# Supplementary Note: Side-Chain Edits in an Antibody Fv Modelled against a SinR Family Protein

## The target and its site

The target is a SinR family protein from Cystobacterineae; the sequence used here may be only one domain of it.

Target sequence: MFYVTYDLRAPGKNYESLWGRLAALGAKRVLESVWAVSVTGTATDVYNHLVPYIDNNDRLLVVNSADSTWTGRTVLADPRTV

The binder is an antibody Fv, a VH and VL pair of 220 residues, numbered sequentially along each chain.

Starting design: VH: EVQLQESGPSLVKPSQTLSLTCSVTGDSISDDDISWIRKFPGNKLEYMGYINVFGQTNYHPSLKSRISITRDTSKNQHYLQLSSVTTEDTATYYCANFDGEYWGEGTLVTVSA VL: DIVLTQSPATLSVTPGDSVSLSCRASQSIERLLHWYQQKSHESPRLLIKYASQRFSGIPSRFSGSGSGTDFTLSINSVETEDFGMYFCQQVFEAPFTFGGGTKLEIK

Predicted complex (target, then binder):
């Protein structure tokens, strides 16, 4: 399981294509800028799949959660449901 | 540039398995998500499912027990199998990339005794 | 499943008229909605991505608006080539369902 997090830094740019791509991976939004996704592959594979959908000055981080443990407060969705 | 083409039999008997191939040609084509969509008589579209670039599938719940979507990335081909068909599965079947930018021409499959 | 309800089912117009087609979702889908045109004997053609982003090569008389649950496709000054079926599709959550369609026909 991976966590995908970003800082979107292009004011006025529409990022719906990024969010649509995440939906196509079966990802669930955990925080406004954090998604959980379960795919076979590496963090680099997930990163490379998503990077075309962000702007040059945006920030993108993908983290592999090897044991699926998490803790949180007031999250939008349980990341384990992916 | 990117072209998709469905192929397979146009007539299938009830209780058999419908099998279709989507062939993908053109530039940079090996790594796109492919969806299968069918159009029933009466102009109703049904999203059947997809296979993503990671090889994961997601199926419409009403089809989940009967559908299989697979791919062979070395051949740039994607496959749809729908088992235990009835006359209600008569439709035009399309493959498309996930974003809907490229669609195949569609192939009419008739399920008839 | 997220249900998309398109209205009207049929819209009869004269070339030159301006029209609006409605798509309503059973829950919020944010802006994750696509619009397609399908003419007789053709495959669907993508018109609008993500509620309002016109796809490459689509004439400027087509525009989309809305967010949440209510979405509109507008055609300013309908041309004879525009007659056919129009479908919305949500891409918010699988299964990525389609609306029932609106038929745009000549009066």
């Amino acid at each position: 399981m991976f966590y995908v997090t970003y800082d979107l830094r292009a004011p006025g740019k529409n990022y719906e294509s990024l969010w649509g791509r995440l939906a196509a991976l079966g990802a669930k939004r955990v925080l406004e800028s954090v998604w959980a996704v379960s795919v076979t592959g590496t963090a680099t594979d997930v990163y490379n799949h998503l990077v075309p959908y962000i702007d040059n000055n945006d920030r993108l981080l993908v983290v592999n959660s090897a044991d699926s443990t998490w803790t949180g407060r007031t999250v939008l969705a349980d990341p384990r449901t992916v | 540039e990117v072209q998709l083409q469905e192929s397979g039999p146009s007539l299938v008997k009830p209780s058999q398995t419908l099998s279709l191939t989507c062939s993908v040609t053109g530039d940079s084509i090996s790594d796109d998500d492919i969806s299968w969509i069918r159009k029933f008589p009466g102009n109703k579209l049904e999203y059947m499912g997809y296979i993503n670039v990671f090889g994961q599938t997601n199926y419409h719940p009403s089809l989940k027990s009967r559908i299989s979507i697979t791919r062979d990335t070395s051949k740039n081909q994607h496959y749809l199998q729908l088992s235990s068909v009835t006359t209600e599965d008569t439709a035009t079947y399309y493959c498309a990339n996930f974003d809907g930018e490229y669609w195949g021409e569609g192939t009419l499959v008739t399920v008839s005794a | 499943d997220i249900v998309l309800t398109q209205s009207p089912a049929t819209l009869s117009v004269t070339p030159g008229d301006s029209v609006s087609l409605s798509c309503r979702a059973s829950q919020s889908i944010e802006r994750l909605l696509h619009w397609y045109q399908q003419k007789s004997h053709e495959s669907p053609r993508l018109l609008i991505k993500y509620a309002s982003q016109r796809f490459s090569g689509i004439p400027s008389r087509f525009s989309g608006s809305g967010s949440g649950t209510d979405f509109t496709l507008s055609i300013n000054s309908v041309e004879t080539e525009d007659f056919g079926m129009y479908f919305c599709q949500q891409v918010f959550e699988a299964p990525f369902t389609f609306g029932g369609g609106t038929k745009l026909e000549i009066k």

The site is largely helical. Target residues Glu16, Ser17, Trp19, Gly20, Arg21, Ala23, Ala24 and Leu25 form its centre, with Asp45 and His49, also helical, beside them. Loop residues Asn14, Gly26, Val39, Thr40 and Tyr53 complete it. It therefore offers small alanines, a few greasy patches and charges of both signs.

In the starting design, VH Asp32, Asp33 and Asp99 form salt bridges with target Arg21, while VH Tyr50 and Phe54 cover Ala24 and the Leu25 to His49 region. VL Arg31, Leu32 and Tyr50 gather around target Glu16, and VL Phe96 sits on Ala23.

The structures and the changes in binding are both computed by models, not measured. Each candidate is compared with the template, the best design so far.

## VL CDR1 at Glu16

The first candidate carries one edit, L32I in VL CDR1. It is predicted to be strongly unfavorable for binding. In the template, Leu32 packs against target Glu16; with Ile32 the model finds no pose it trusts, so the new contacts cannot be read. The two side chains match in size and polarity, so the contacts do not explain so large a loss. The template is unchanged.

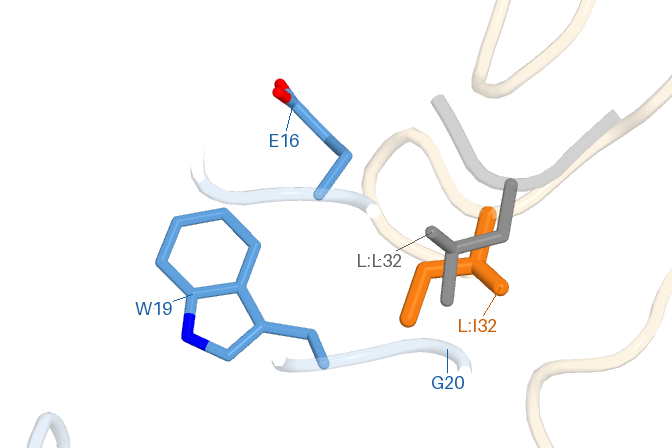
Close-up of VL L32I near target Glu16, Trp19 and Gly20, with the old side chain in gray, the new one in orange and the target's residues in blue. Only one of the repeated predictions is pictured each time, with dashes for its possible hydrogen bonds; some don't hold up in repeat predictions, and the text doesn't count them.

## The CDR3 loops over Ala24

The next candidate combines F98M in VH CDR3 with V91H in VL CDR3. It seems that this pair, when placed in the template, is favorable to predicted binding. Met98 still packs on target Ala24, as Phe98 does, and His91 adds only a slight touch there. Elsewhere, VH Asn52 gains a hydrogen bond to the Ala24 backbone and VL Phe96 reaches Ala24, while VH Tyr50 loses its packing on that residue. Perhaps the flexible methionine suits the small alanine, but the pair is not separated. Both edits enter the template.

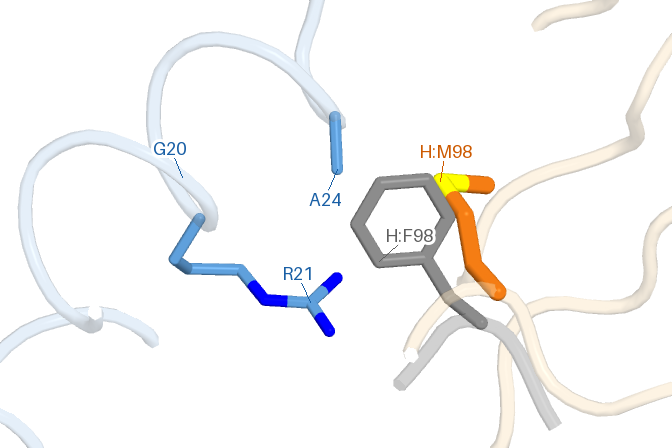
Close-up of VH F98M near target Gly20, Arg21 and Ala24.

## The CDR2 loops of both chains

Four edits come together here: Y50M in VH CDR2, Y50F and Q53G in VL CDR2, and F92Y in VL CDR3. With them, the target is expected to be bound about as well as by the template. VH Met50 packs on target Ala24 but gives up the tyrosine's hydrogen bond to that residue's backbone. VL Phe50 keeps the packing on Glu16 and Ser17, Gly53 drops a contact with Asn14, and Tyr92 still only grazes Ala23. The mixture may hide opposing effects. None of the four is carried forward.

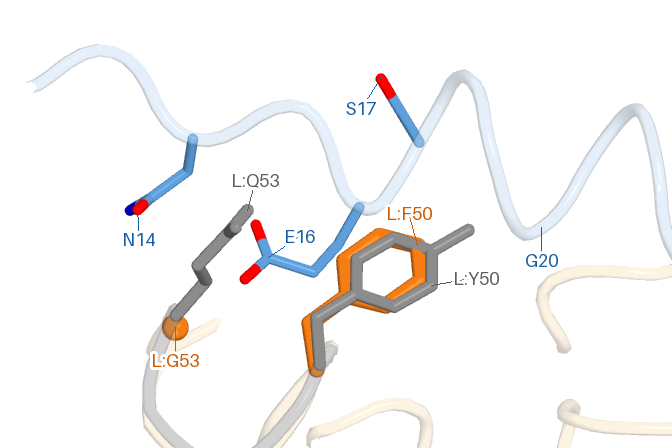
Close-up of VL Y50F and Q53G near target Asn14, Glu16, Ser17 and Gly20.

The following candidate joins N52F and N58M in VH CDR2 with E101D in VH CDR3 and H91G in VL CDR3. The set is annotated as affinity-enhancing by the model, with a plain gain. Asn52 offers target Ala24 a backbone-directed hydrogen bond; Phe52 instead packs across Ala24, Leu25 and His49. Met58 makes light contact with Ala24 and Gly26, where Asn58 has no lasting contact. Residue 101 does not touch the target in either form, and Gly91 keeps only faint contacts. The larger hydrophobic surface of Phe52 is a plausible contributor, though not an isolated one. All four edits join the template.

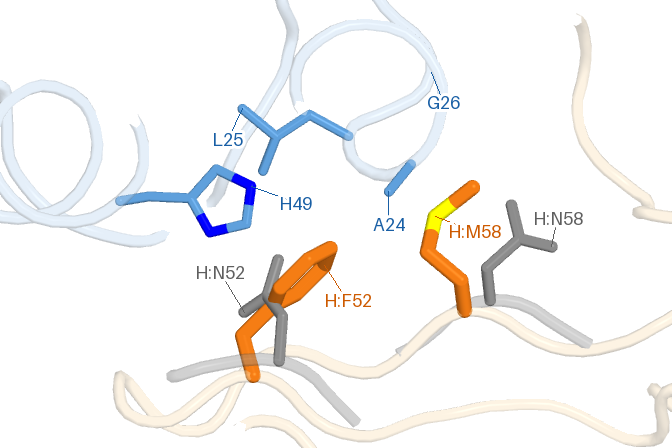
Close-up of VH N52F and N58M near target Ala24, Leu25, Gly26 and His49, with the old binder laid onto the new pose.

## Both sides of the helix

This candidate holds M58L in VH CDR2 and three VL edits: L32K in CDR1, Q53N in CDR2 and F96I in CDR3. The combination is predicted to be strongly unfavorable for binding. The template has Leu32 on target Glu16 and Phe96 on Ala23 and Ala24, with lighter touches from Met58 and Gln53. No reliable pose emerges for the variant. Replacing aromatic Phe96 with smaller isoleucine may cost packing, but the blame cannot be divided among four edits. The template stays.

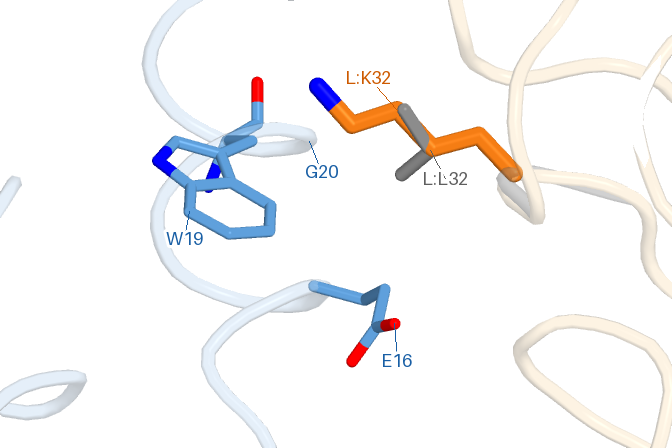
Close-up of VL L32K near target Glu16, Trp19 and Gly20, with the variant laid onto the earlier design's pose.

Next come Y50F and F54Y in VH CDR2, R31L in VL CDR1 and A94V in VL CDR3. It seems that these edits, placed together in the template, are highly unfavorable to predicted binding. Two polar links disappear: VH Tyr50's hydrogen bond to the Ala24 backbone and VL Arg31's salt bridge with target Glu16. Phe50 and Leu31 keep the packing at those places, Tyr54 trades Leu25 for His49, and Val94 gains Ala24. The lost charge pairing and hydrogen bond probably matter, in unknown proportion. The template is retained.

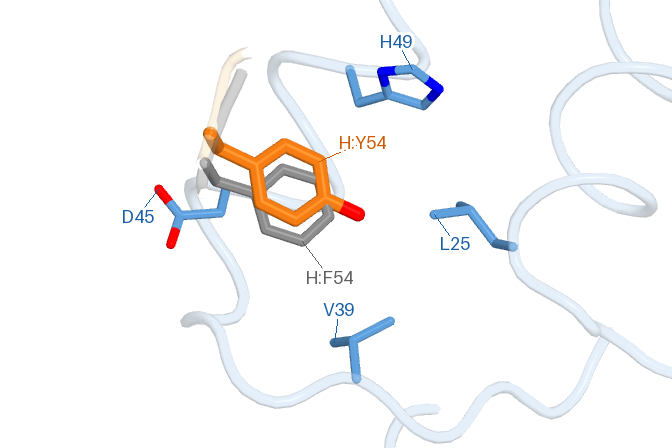
Close-up of VH F54Y near target Leu25, Val39, Asp45 and His49.

## The aromatic cover on Ala23 and Ala24

Here Y50T and F52Y in VH CDR2 are paired with F92W and F96L in VL CDR3. Following these edits, the target is expected to be bound much worse than by the template. The residues replaced include the main cover on the alanines: VH Tyr50 and Phe52 on Ala24, and VL Phe96 on Ala23 and Ala24. The variant's pose is too uncertain to show what takes their place. Threonine is much smaller than tyrosine, which may leave Ala24 exposed, but no single edit can be held responsible. The template does not change.

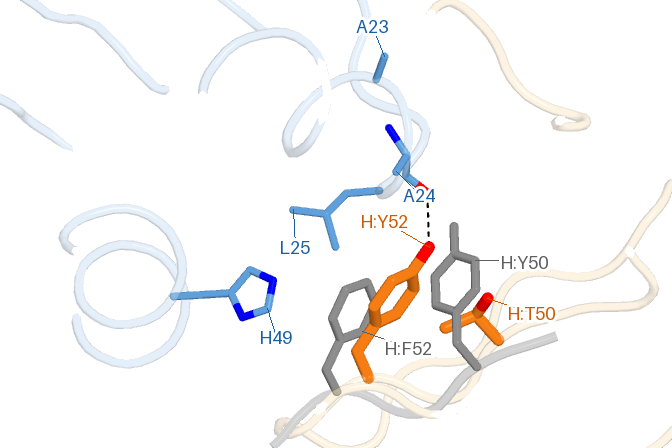
Close-up of VH F52Y and Y50T near target Ala23, Ala24, Leu25 and His49.

## VL around Glu16 and Ser17

This candidate changes VL alone, with R31N and L32Y in CDR1, Y50K in CDR2 and E93P in CDR3. The model annotates the set as affinity-lowering, by a large margin. In the template, Arg31 pairs its positive charge with target Glu16, Leu32 packs on the same residue, and Tyr50 covers Glu16 and Ser17. The variant yields no dependable pose. Asn31 is neutral and cannot replace the salt bridge, a likely cost, although the other three edits may add to it. The template remains in place.

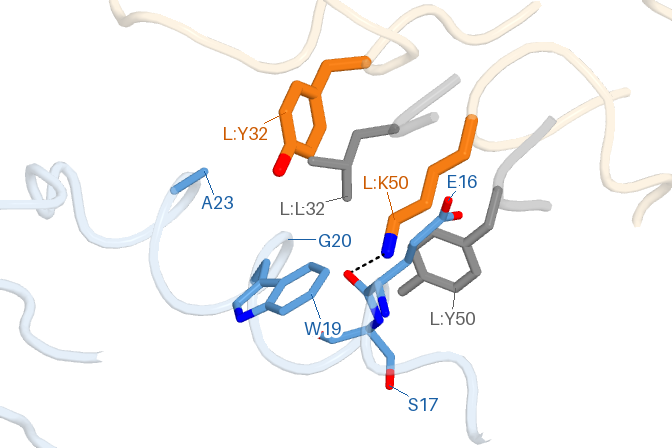
Close-up of VL L32Y and Y50K near target Glu16, Ser17, Trp19, Gly20 and Ala23.

## VH CDR2 and VL CDR3 at the alanines

A single edit follows, Y50I in VH CDR2. It is predicted to be strongly unfavorable for binding. Tyr50 both packs on target Ala24 and hydrogen-bonds to its backbone; Ile50 keeps no lasting contact with the target. Nearby, Phe52 loses His49 while Phe54 gains Val39. The smaller, nonpolar side chain apparently cannot fill tyrosine's role, whereas Met50, in the earlier mixture, at least kept the packing. Tyr50 stays in the template.

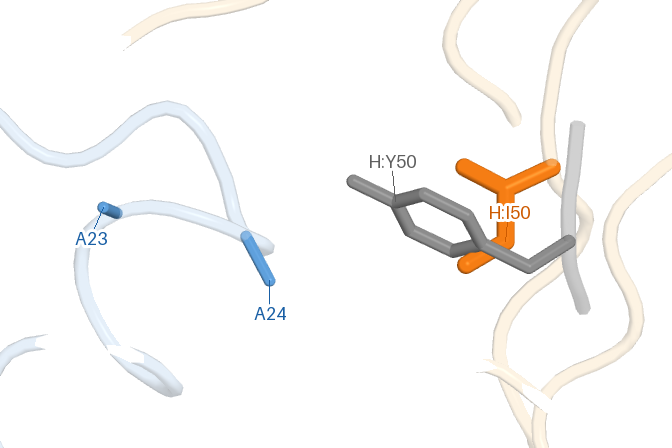
Close-up of VH Y50I near target Ala23 and Ala24.

The next candidate tests F92Y in VL CDR3 by itself. It seems that this edit, when placed in the template, is inconsequential for predicted binding. Phe92 and Tyr92 both touch target Ala23 only lightly, so an added hydroxyl has little to act on. The template keeps Phe92.

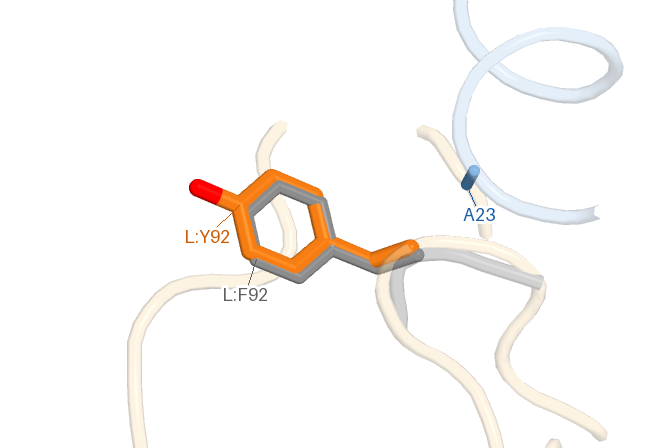
Close-up of VL F92Y near target Ala23.

## VH CDR3 and CDR2 at the edges

Now M98L is tried in VH CDR3. Following it, the target is expected to be bound about as well as by the template. Leu98 packs on target Arg21 as Met98 does, and neighbouring Met58 picks up Leu25. The two side chains are similar in size and both hydrophobic, which fits the small effect. Met98 is kept.

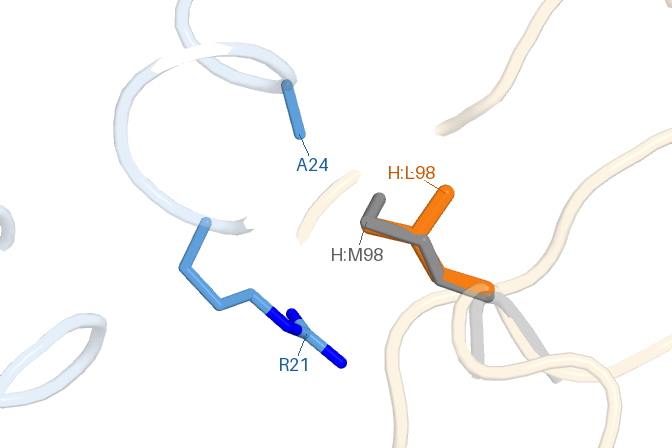
Close-up of VH M98L near target Arg21 and Ala24.

Another lone edit, Q56A, falls in VH CDR2. The variant is annotated as affinity-enhancing by the model, again a plain gain. Gln56 packs on target Val39 and hydrogen-bonds to Thr40, including its backbone; Ala56 simply packs on Thr40. Phe54 shifts its packing from Leu25 to Val39. Fewer polar contacts with a better prediction suggests that those hydrogen bonds do not repay the cost of burying a polar side chain. Ala56 enters the template.

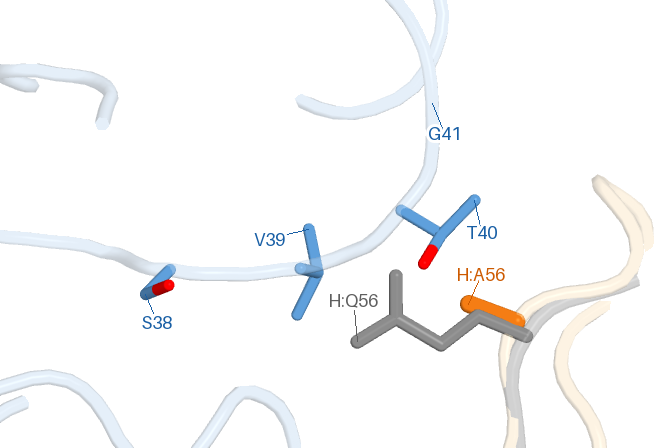
Close-up of VH Q56A near target Ser38, Val39, Thr40 and Gly41.

## VL CDR1 and CDR3 revisited

VL position 32 returns with L32Q alone. The edit is predicted to be neutral for binding. Leu32 packs on target Glu16 and Trp19; Gln32 gives up that packing and hydrogen-bonds to the Glu16 backbone. One kind of contact seems to offset the other. Leu32 remains.

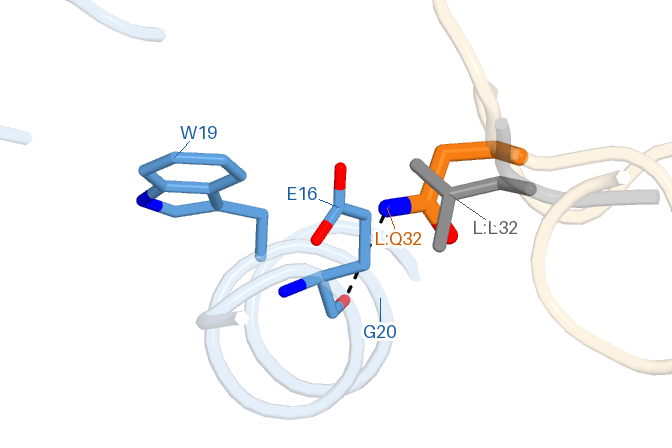
Close-up of VL L32Q near target Glu16, Trp19 and Gly20.

The next candidate pairs F52G in VH CDR2 with F96Y in VL CDR3. It seems that the two, placed in the template, are highly unfavorable to predicted binding. Phe52 packs on target Ala24, Leu25 and His49, and Phe96 on Ala23 and Ala24; the variant has no trustworthy pose. Glycine has no side chain with which to replace Phe52's packing, a probable cost, but the share due to F96Y is unknown. Both phenylalanines stay.

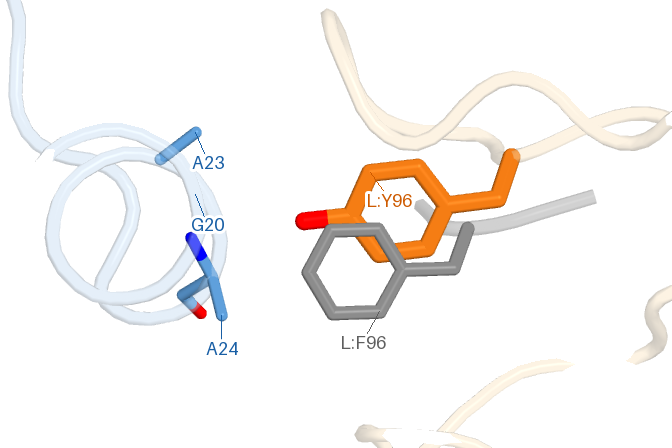
Close-up of VL F96Y near target Gly20, Ala23 and Ala24.

## VL CDR2 and the Arg21 salt bridge

Y50F in VL CDR2 is now examined alone. Following this edit, the target is expected to be bound about as well as by the template. Phe50 packs on target Glu16 and Ser17 just as Tyr50 does, so the aromatic ring appears to matter more than the hydroxyl. Tyr50 is kept.

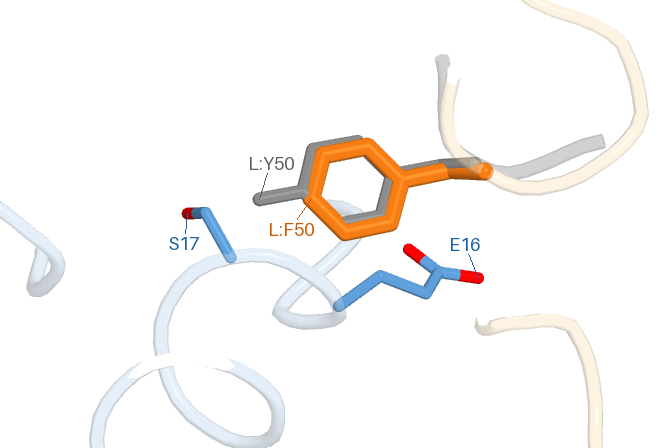
Close-up of VL Y50F near target Glu16 and Ser17.

D99E in VH CDR3 lengthens an acidic side chain. The variant is annotated as affinity-preserving by the model. Glu99 keeps the salt bridge with target Arg21 and adds a hydrogen bond to Tyr53, yet the extra contact brings no clear predicted benefit. The negative charge is conserved, which fits the result. The template retains Asp99.

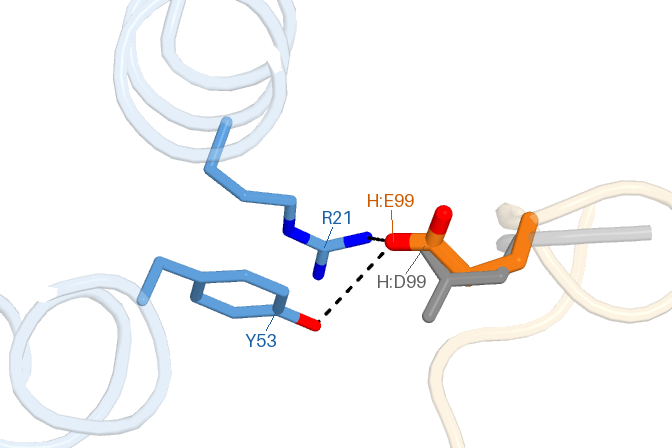
Close-up of VH D99E near target Arg21 and Tyr53.

## The final interface

The best design overall is the template that gained Q56A. Relative to the start it carries N52F, Q56A, N58M, F98M and E101D in VH, and V91G in VL. Its predicted binding is far better than the starting design's, and its modelled interface is confident.

Final design: VH: EVQLQESGPSLVKPSQTLSLTCSVTGDSISDDDISWIRKFPGNKLEYMGYIFVFGATMYHPSLKSRISITRDTSKNQHYLQLSSVTTEDTATYYCANMDGDYWGEGTLVTVSA VL: DIVLTQSPATLSVTPGDSVSLSCRASQSIERLLHWYQQKSHESPRLLIKYASQRFSGIPSRFSGSGSGTDFTLSINSVETEDFGMYFCQQGFEAPFTFGGGTKLEIK

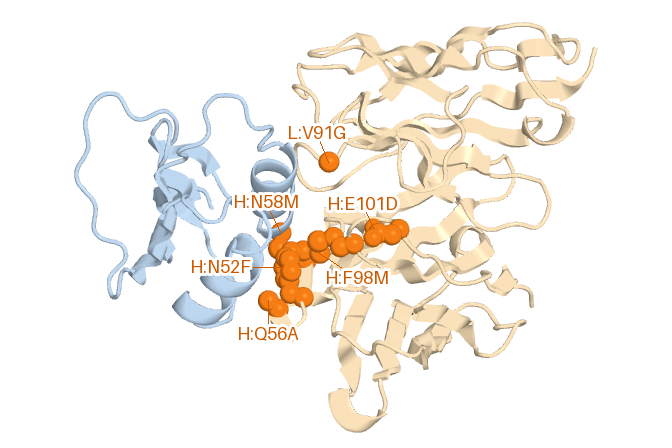
The whole final complex, with the target in pale blue, the binder in pale orange and the side chains that differ from the start as orange spheres.

## What this target wants from a binder

The predictions favor a hydrophobic and aromatic cover over the alanines, held by charges at either side. At VH 50, tyrosine is the safest choice because it packs on target Ala24 and bonds to its backbone; isoleucine alone is predicted to be very costly, while methionine was tolerated only within a mixture on an earlier template. Phenylalanine is favored at VH 52 and VL 96, although every replacement there came with other edits. VH 98 accepts methionine or leucine, and VH 56 does better with small alanine than with glutamine.

Opposite Arg21, an acid at VH 99 is favored, whether aspartate or glutamate; Asp33 also holds that arginine but was never varied. Opposite Glu16, the predictions favor keeping arginine at VL 31, with the caution that its losses were never isolated. VL 50 wants an aromatic ring, with or without a hydroxyl. VL 32 accepts leucine or glutamine but not isoleucine, for reasons the contacts leave open.

The changes to avoid are those that shrink the aromatic cover or remove the charge facing Glu16. Extra hydrogen bonds at the edges are no guarantee of stronger predicted binding.